A site that mixes hydrocarbon side chains with lysine, arginine and glutamate poses an awkward chemical problem: a binder has to cover the nonpolar parts without stranding the charges away from water. Here that site was a patch of helices and adjoining loops on an archaeal homolog of the protein translation factor SUI1, and the binder was a nanobody. All structures were computed, and every outcome reflects a predicted assessment of the interface rather than a measurement.

Target sequence: MSVDICSVCNLPKDLCVCKAIEREGAVHRIKISRTKAKFNKYVTVVDGIEKSQIKEIYKALKRKLACGGAIKDGSIVLQGDHKKKVKDILIALGYKKDIIEEVD

Starting nanobody: QVQLQESGGGLVQPGGSLRLSCAASGSTDGIIAMGWYRQVPGKERELVATIYLNGRISFADSARGRFTISRGNAKNTVYLQMNNLKPEDTAVYYCWSADIDDLGEKTWGQGTQVTVSS

Co-folded model of the target and the binder:
């Protein structure tokens, strides 16, 4: 079963957000970083998710990554180093690639 | 498994309006997008509209400006409001959903007929 893939975002075309209509209101940049926690283990931090969406997006990220985490100070914190995977998942959840930034 | 149940189709005059509904049941926790395709007999299915988990929406060019897609509070129901209907909109409308665990596979409803004629 073949599915047409968007050449820009690499998602199936019916999940592609490249031509999605912008919601009214400010567009926030999303930043994905990693940092070390206790015992030299990485966590992945996602900043910029709207407060009204953050619980829902957090649940989706945890489900796909099969990891633990928390919402802390308006950010999503995920156990492990998931920076690249998180970006791909966020695009599938409806966020445009150009507002997502991977940072150090 | 997710099951999708459409309703709201029917016969309408040109210029009229219809509101389609689709309710998802079963294992819905993984749904990250829902939307509508339509199919005219003898033609390929055509994407109409998508609503994503974060609330963003997209439309095919043929639907832009006349159709609105929205989601119920529980996020297991999606609506397609179709205004200023034309005979060309006559088709079977299929609800679909996508699951985070298998982005390449869609779940489909059984379809609801929309007929636009005088």
């Amino acid at each position: 079963m073949s599915v047409d893939i968007c050449s820009v975002c690499n998602l199936p075309k019916d999940l592609c957000v490249c031509k999605a209509i912008e919601r009214e209101g400010a567009v926030h940049r999303i930043k994905i970083s990693r940092t070390k926690a206790k015992f030299n283990k990485y966590v992945t931090v996602v900043d910029g998710i709207e407060k009204s969406q953050i619980k829902e997006i957090y649940k989706a990220l945890k489900r796909k990554l099969a990891c633990g985490g928390a919402i802390k100070d308006g950010s999503i914190v995920l156990q492990g180093d998931h920076k690249k995977k998180v970006k791909d998942i966020l695009i599938a959840l409806g966020y445009k690639k150009d507002i997502i930034e991977e940072v150090d | 498994q997710v099951q999708l149940q459409e309703s709201g189709g029917g016969l309408v005059q040109p210029g009229g309006s219809l509101r389609l509904s689709c309710a998802a049941s079963g294992s819905t926790d993984g749904i990250i997008a829902m939307g509508w395709y339509r199919q005219v007999p003898g033609k390929e299915r055509e994407l109409v509209a998508t609503i994503y988990l974060n609330g963003r929406i997209s439309f095919a060019d043929s639907a832009r400006g006349r159709f609105t897609i929205s989601r119920g509070n529980a996020k297991n129901t999606v609506y397609l409001q179709m205004n200023n209907l034309k005979p060309e909109d006559t088709a079977v409308y299929y609800c679909w959903s996508a699951d985070i665990d298998d982005l390449g596979e869609k779940t489909w409803g059984q379809g609801t007929q929309v007929t636009v004629s005088s």

Numbering runs sequentially along each chain, with no antibody scheme. At the start, the binder's CDR1 touched target L93, CDR2 lay along the G94–K96 loop, and CDR3 reached the helix carrying A60, R63 and K64. Binder framework residue K75 paired with target E56, and several binder residues met target D14 and L15. Each trial put one mutation into the working design, meaning the best so far, and was compared with it.

The first trial, R56Q in CDR2, ranked about the same. Arginine had formed a salt bridge with target E22, hydrogen-bonded to the G94 backbone and touched V17 and K96, the last a like charge. Glutamine simply rested against target A20 and E22. Relief from repulsion may have offset the lost polar bonds. The starting sequence remained the working design.

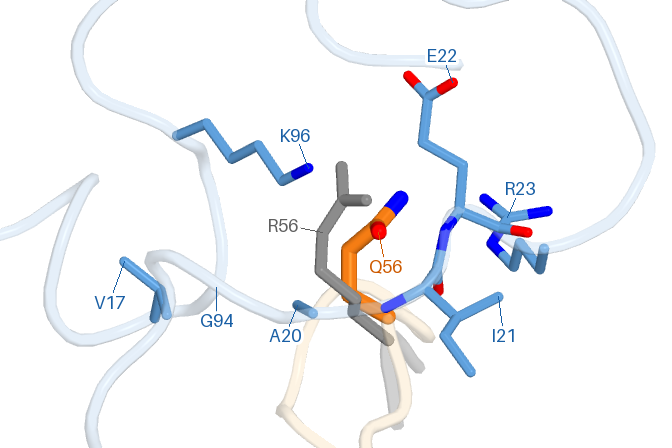
R56Q near target E22, G94 and K96, with the old side chain gray, the new one orange and target residues blue, as in all close-ups. Dashes in these pictures mark polar contacts in a single prediction; the text counts only contacts that most of the models share.

I100V, in CDR3, ranked worse and was dropped. Valine kept the backbone hydrogen bond to target K64 and still lay against R63 and K64, but no longer reached A60. The pose shifted, and binder Y37, Y52 and N54 lost contacts too. Isoleucine's extra carbon probably helped fill the space against this helix.

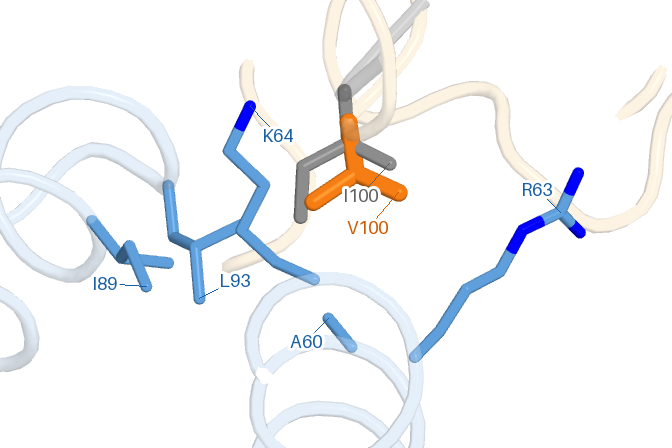
I100V with target A60, R63, K64, I89 and L93.

With E105K, also in CDR3, the design ranked better. Glutamate had touched target M1, whereas lysine had no consistent partner, so direct contacts did not explain the gain. One possibility was a better charge balance in an acidic loop. E105K entered the working design.

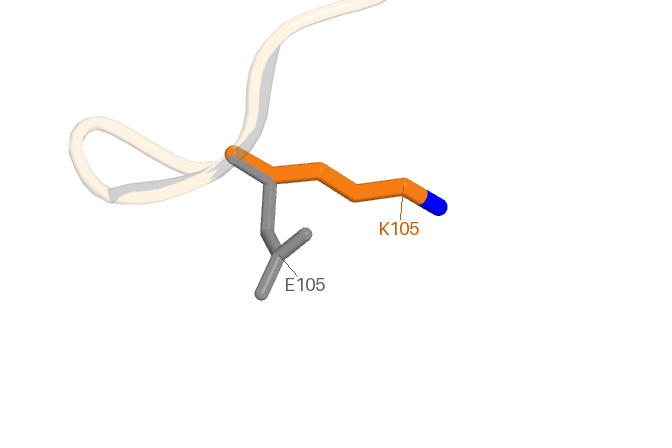
E105K, with the old binder laid onto the new pose and no target residue near enough to draw.

D99S, in the same loop, ranked better and was carried forward as well. Aspartate had only grazed target R63, and serine made no lasting contact. The binder settled into a different pose, with its K75 leaning on target E56. The benefit was presumably indirect, perhaps through the shape of CDR3.

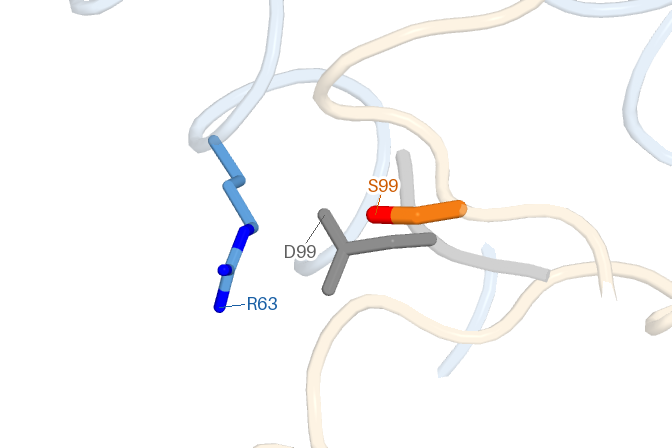
D99S beside target R63.

Two positions along, D101F ranked far worse. A salt bridge to target R63 gave way to plain packing, the pose moved, and binder I100 lost touch with R63. New contacts from binder D29, L53 and I57 did not make up for it. A ring can lie against arginine but cannot balance its charge, which likely contributed. Aspartate stayed.

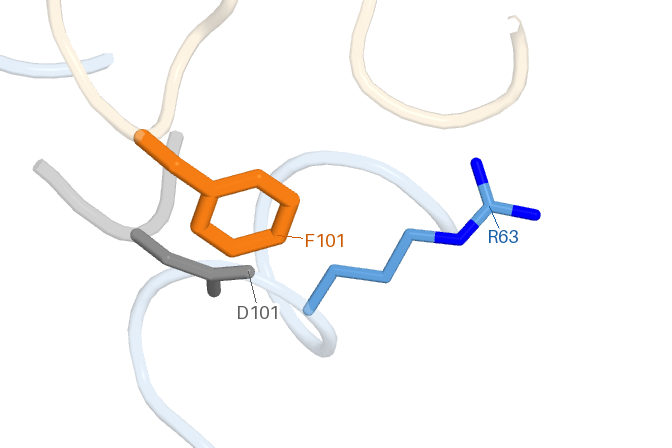
D101F beside target R63.

In CDR1, I32L ranked far worse and was discarded. Isoleucine had nestled against target A92 and L93, while the leucine variant could not be placed on the target with confidence. The two side chains are isomers, so the position seemed sensitive to shape, perhaps needing isoleucine's branch close to the backbone.

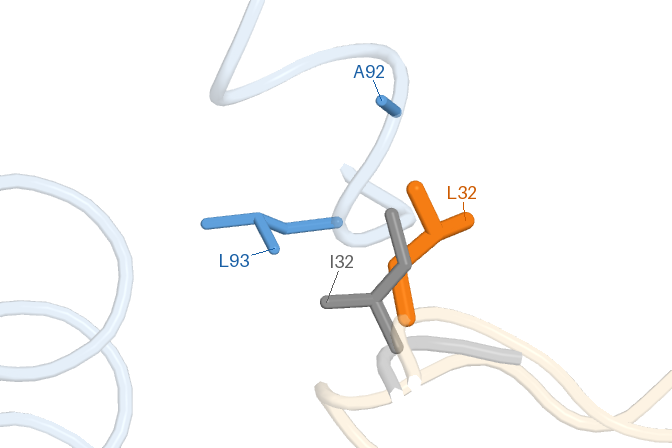
I32L near target A92 and L93, with the variant laid onto the earlier design's pose.

The CDR2 mutation Y52K ranked worse. Tyrosine had covered target L93 and G94. Lysine touched both, reached V17 and hydrogen-bonded to the backbones of L15 and A92, but the pose changed and binder R56 lost its hydrogen bond to target G94. Those added bonds were apparently a poor trade for a broad, rigid ring, and tyrosine was retained.

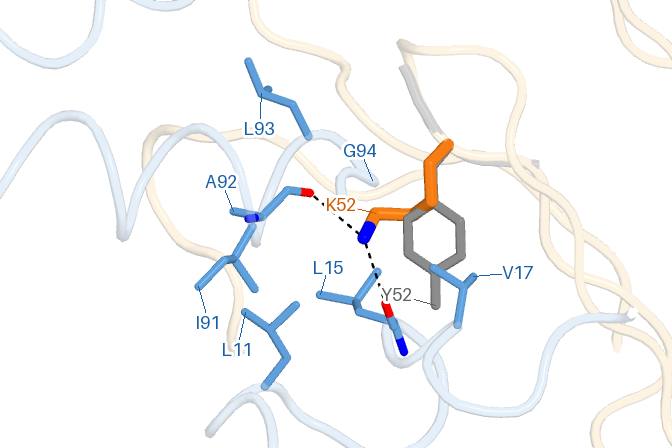
Y52K near target L15, V17, A92, L93 and G94, with the old binder laid onto the new pose.

Back in CDR3, I100L ranked far worse and was rejected. Leucine preserved the contacts with target A60 and K64, including the backbone hydrogen bond, but let go of R63 as the pose shifted. Valine had missed A60 and leucine missed R63, suggesting that spanning this helix took both the length and the branching of isoleucine.

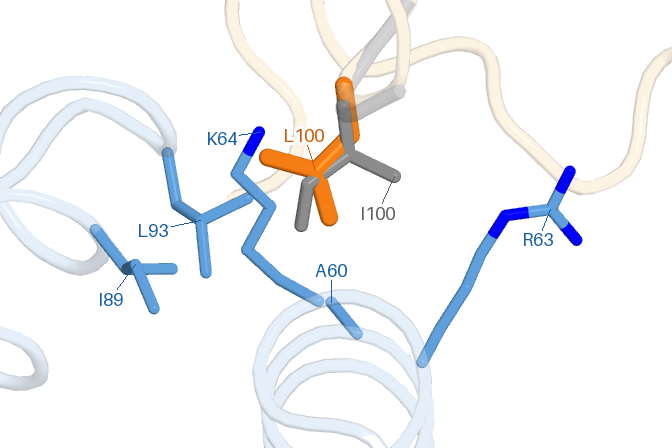
I100L with target A60, R63, K64, I89 and L93.

N54I, in CDR2, left the ranking essentially unchanged and was not adopted. Isoleucine gave up asparagine's hydrogen bond to the target G94 backbone, but kept the backbone-to-backbone bond with L93 and the packing on G94 and Y95. It also bonded to Q53 through its backbone and packed against Q53 and L93. Elsewhere, binder L103 gained target K64 while binder K75 lost its packing on target E56. These exchanges seemed to cancel.

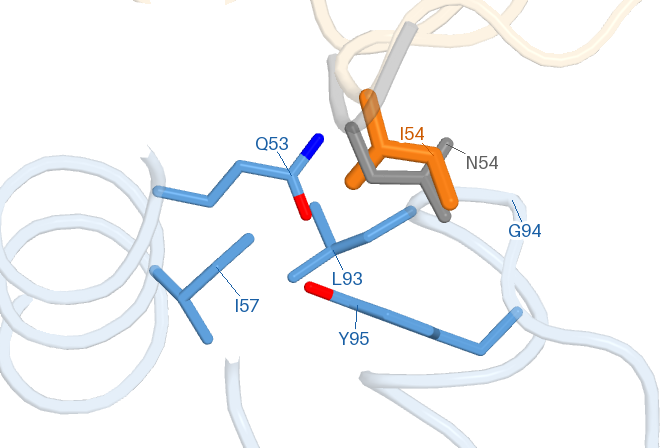
N54I with target Q53, I57, L93, G94 and Y95.

D101E ranked worse, so the working design stood. Glutamate still formed the CDR3 salt bridge with target R63 and even packed against it, but the pose shifted. Charge alone was therefore not enough. The longer, more flexible side chain probably held the loop less well against the helix.

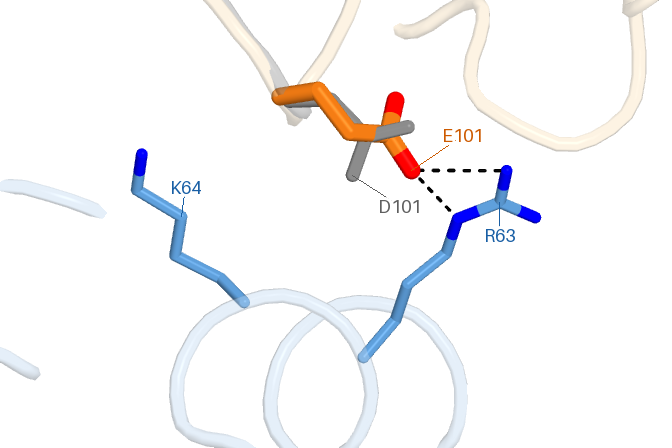
D101E beside target R63 and K64.

N54Y ranked far worse and was set aside. Where asparagine had fitted against target L93, G94 and Y95, tyrosine yielded no reliable model of the complex. Since isoleucine had been tolerated at this CDR2 position, the bulk of the ring was a likelier cause than the loss of the amide.

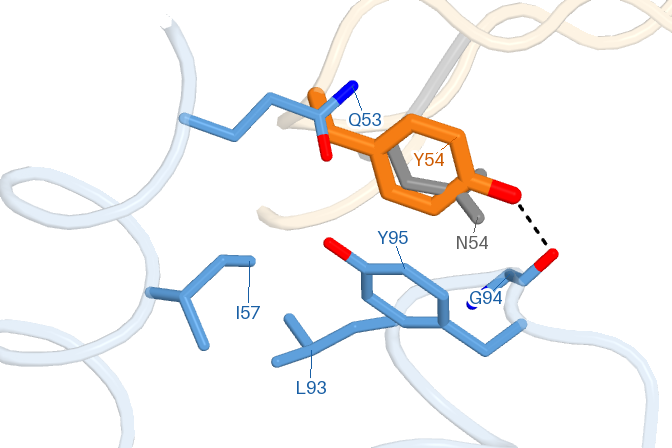
N54Y with target Q53, I57, L93, G94 and Y95.

The design carrying D29W in CDR1 ranked far worse and went no further. Aspartate had just brushed target R63, whereas tryptophan lay against both K59 and R63. The binder moved, and its R56 lost the hydrogen bond to target G94. The large ring may have pulled the binder off its seat, and it also removed a negative charge near basic residues.

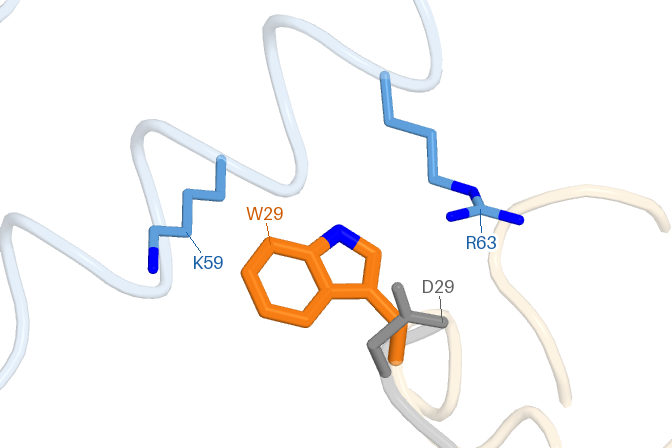
D29W near target K59 and R63, with the old binder laid onto the new pose.

S58E, in CDR2, ranked better and joined E105K and D99S in the working design. Neither serine nor glutamate held a persistent target contact at this stage, although binder L103 now packed on target K64. Longer-range electrostatics might have helped, but the contacts gave no direct explanation.

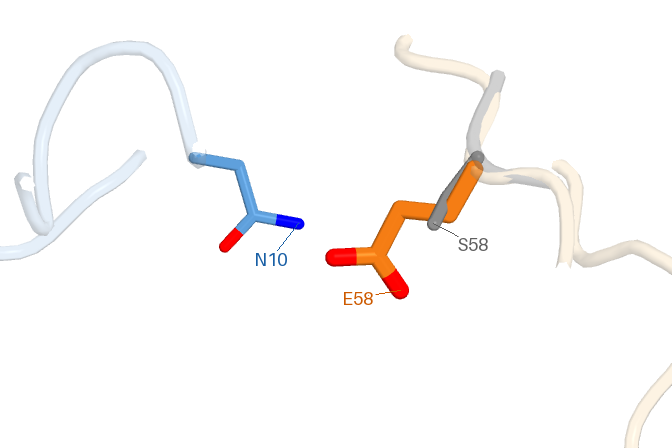
S58E near target N10, with the old binder laid onto the new pose.

Against this updated design, D101Y ranked worse and was not kept. Like phenylalanine, tyrosine replaced the salt bridge to target R63 with packing, and binder I100 again lost its contact with that arginine. The hydroxyl evidently could not stand in for a carboxylate.

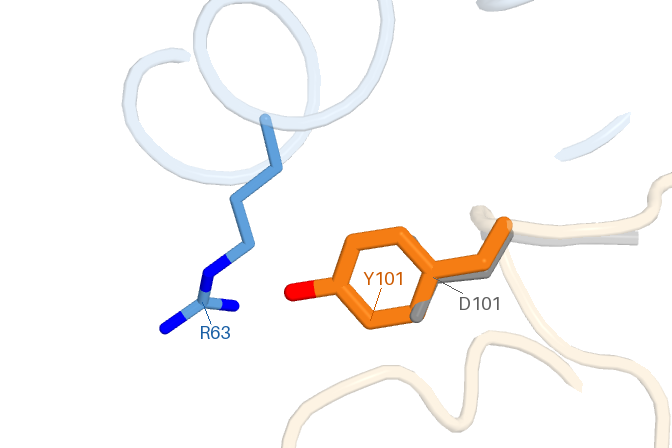
D101Y beside target R63.

L103Q, in CDR3, also ranked worse. Leucine had rested on target K64 and A92, while glutamine scarcely reached K64 and lost A92. Alanine's methyl and lysine's hydrocarbon stem offer a nonpolar surface, which probably suited leucine better than an amide. Leucine remained.

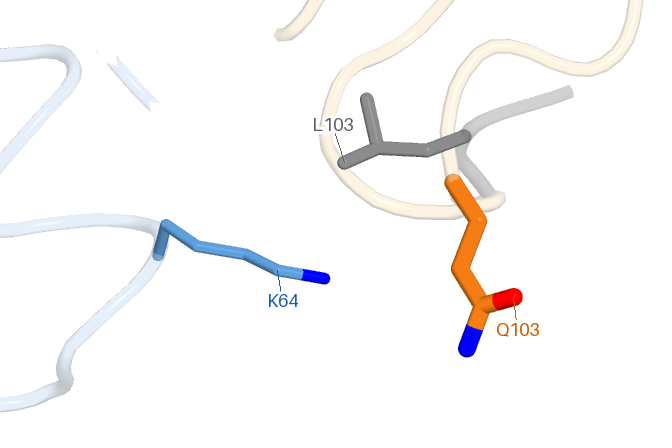
L103Q near target K64, with the old binder laid onto the new pose.

D101N ranked worse and was passed over. Asparagine is nearly the same size as aspartate but neutral, and the salt bridge to target R63 dwindled to a glancing contact. Together with the glutamate and aromatic variants, this implied that the position needed both a negative charge and a short reach.

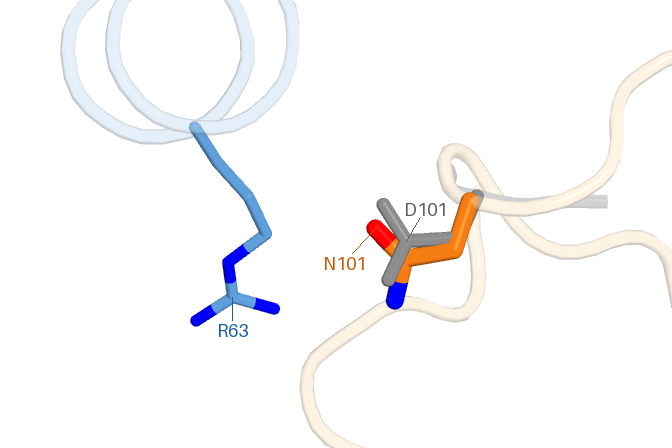
D101N beside target R63.

Y52K, repeated with S58E now present, ranked far worse and was again rejected. Of tyrosine's partners, target L93 and G94, lysine kept only G94, and it made none of its earlier hydrogen bonds. The pose shifted, and binder L103 lost target K64. Lysine's contacts varied between the two backgrounds, but tyrosine was preferred in both.

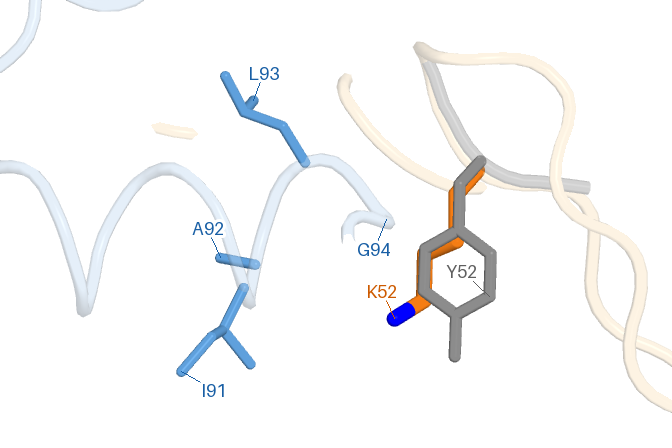
Y52K with target I91, A92, L93 and G94.

The best design overall was D99S/E105K/S58E, which ranked far better than the start and had a confidently predicted interface. None of its three new side chains made a steady target contact, and the initial contacts with target D14 and L15 were gone.

Final nanobody: QVQLQESGGGLVQPGGSLRLSCAASGSTDGIIAMGWYRQVPGKERELVATIYLNGRIEFADSARGRFTISRGNAKNTVYLQMNNLKPEDTAVYYCWSASIDDLGKKTWGQGTQVTVSS

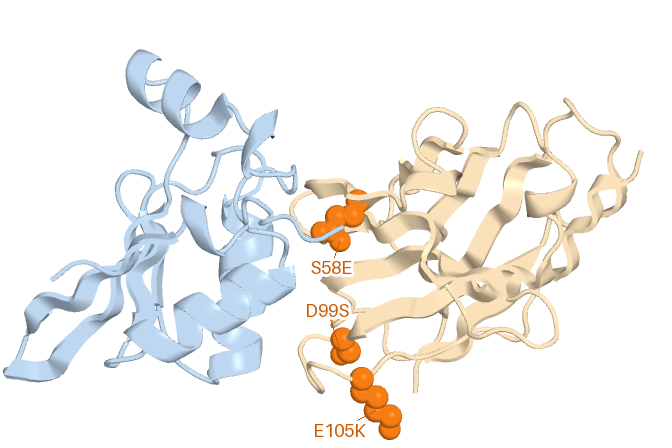
The final complex, with the target pale blue, the binder pale orange and the side chains that differ from the start shown as orange spheres.

For this target, the predictions favored closely fitted nonpolar cover over A92, L93 and G94, supplied by binder I32, Y52, L53 and L103. On the target's R63/K64 helix, they favored isoleucine at binder position 100, with its backbone bonded to K64, and aspartate at 101 to pair with R63. Binder position 54 sat backbone to backbone with target L93 and accepted a modest side chain, either asparagine or isoleucine. Arginine and glutamine did equally well at 56 when compared. Binder K75 formed a salt bridge with target E56, although neither it nor L53 was tested by mutation.

The changes to avoid were aromatic rings at binder positions 29, 54 and 101, a longer or neutral side chain at 101, lysine at 52, glutamine at 103, and even conservative swaps of the isoleucines at 32 and 100. The predictions favored leaving that contact core intact and tuning charge and polarity around it, with glutamate at 58, serine at 99 and lysine at 105.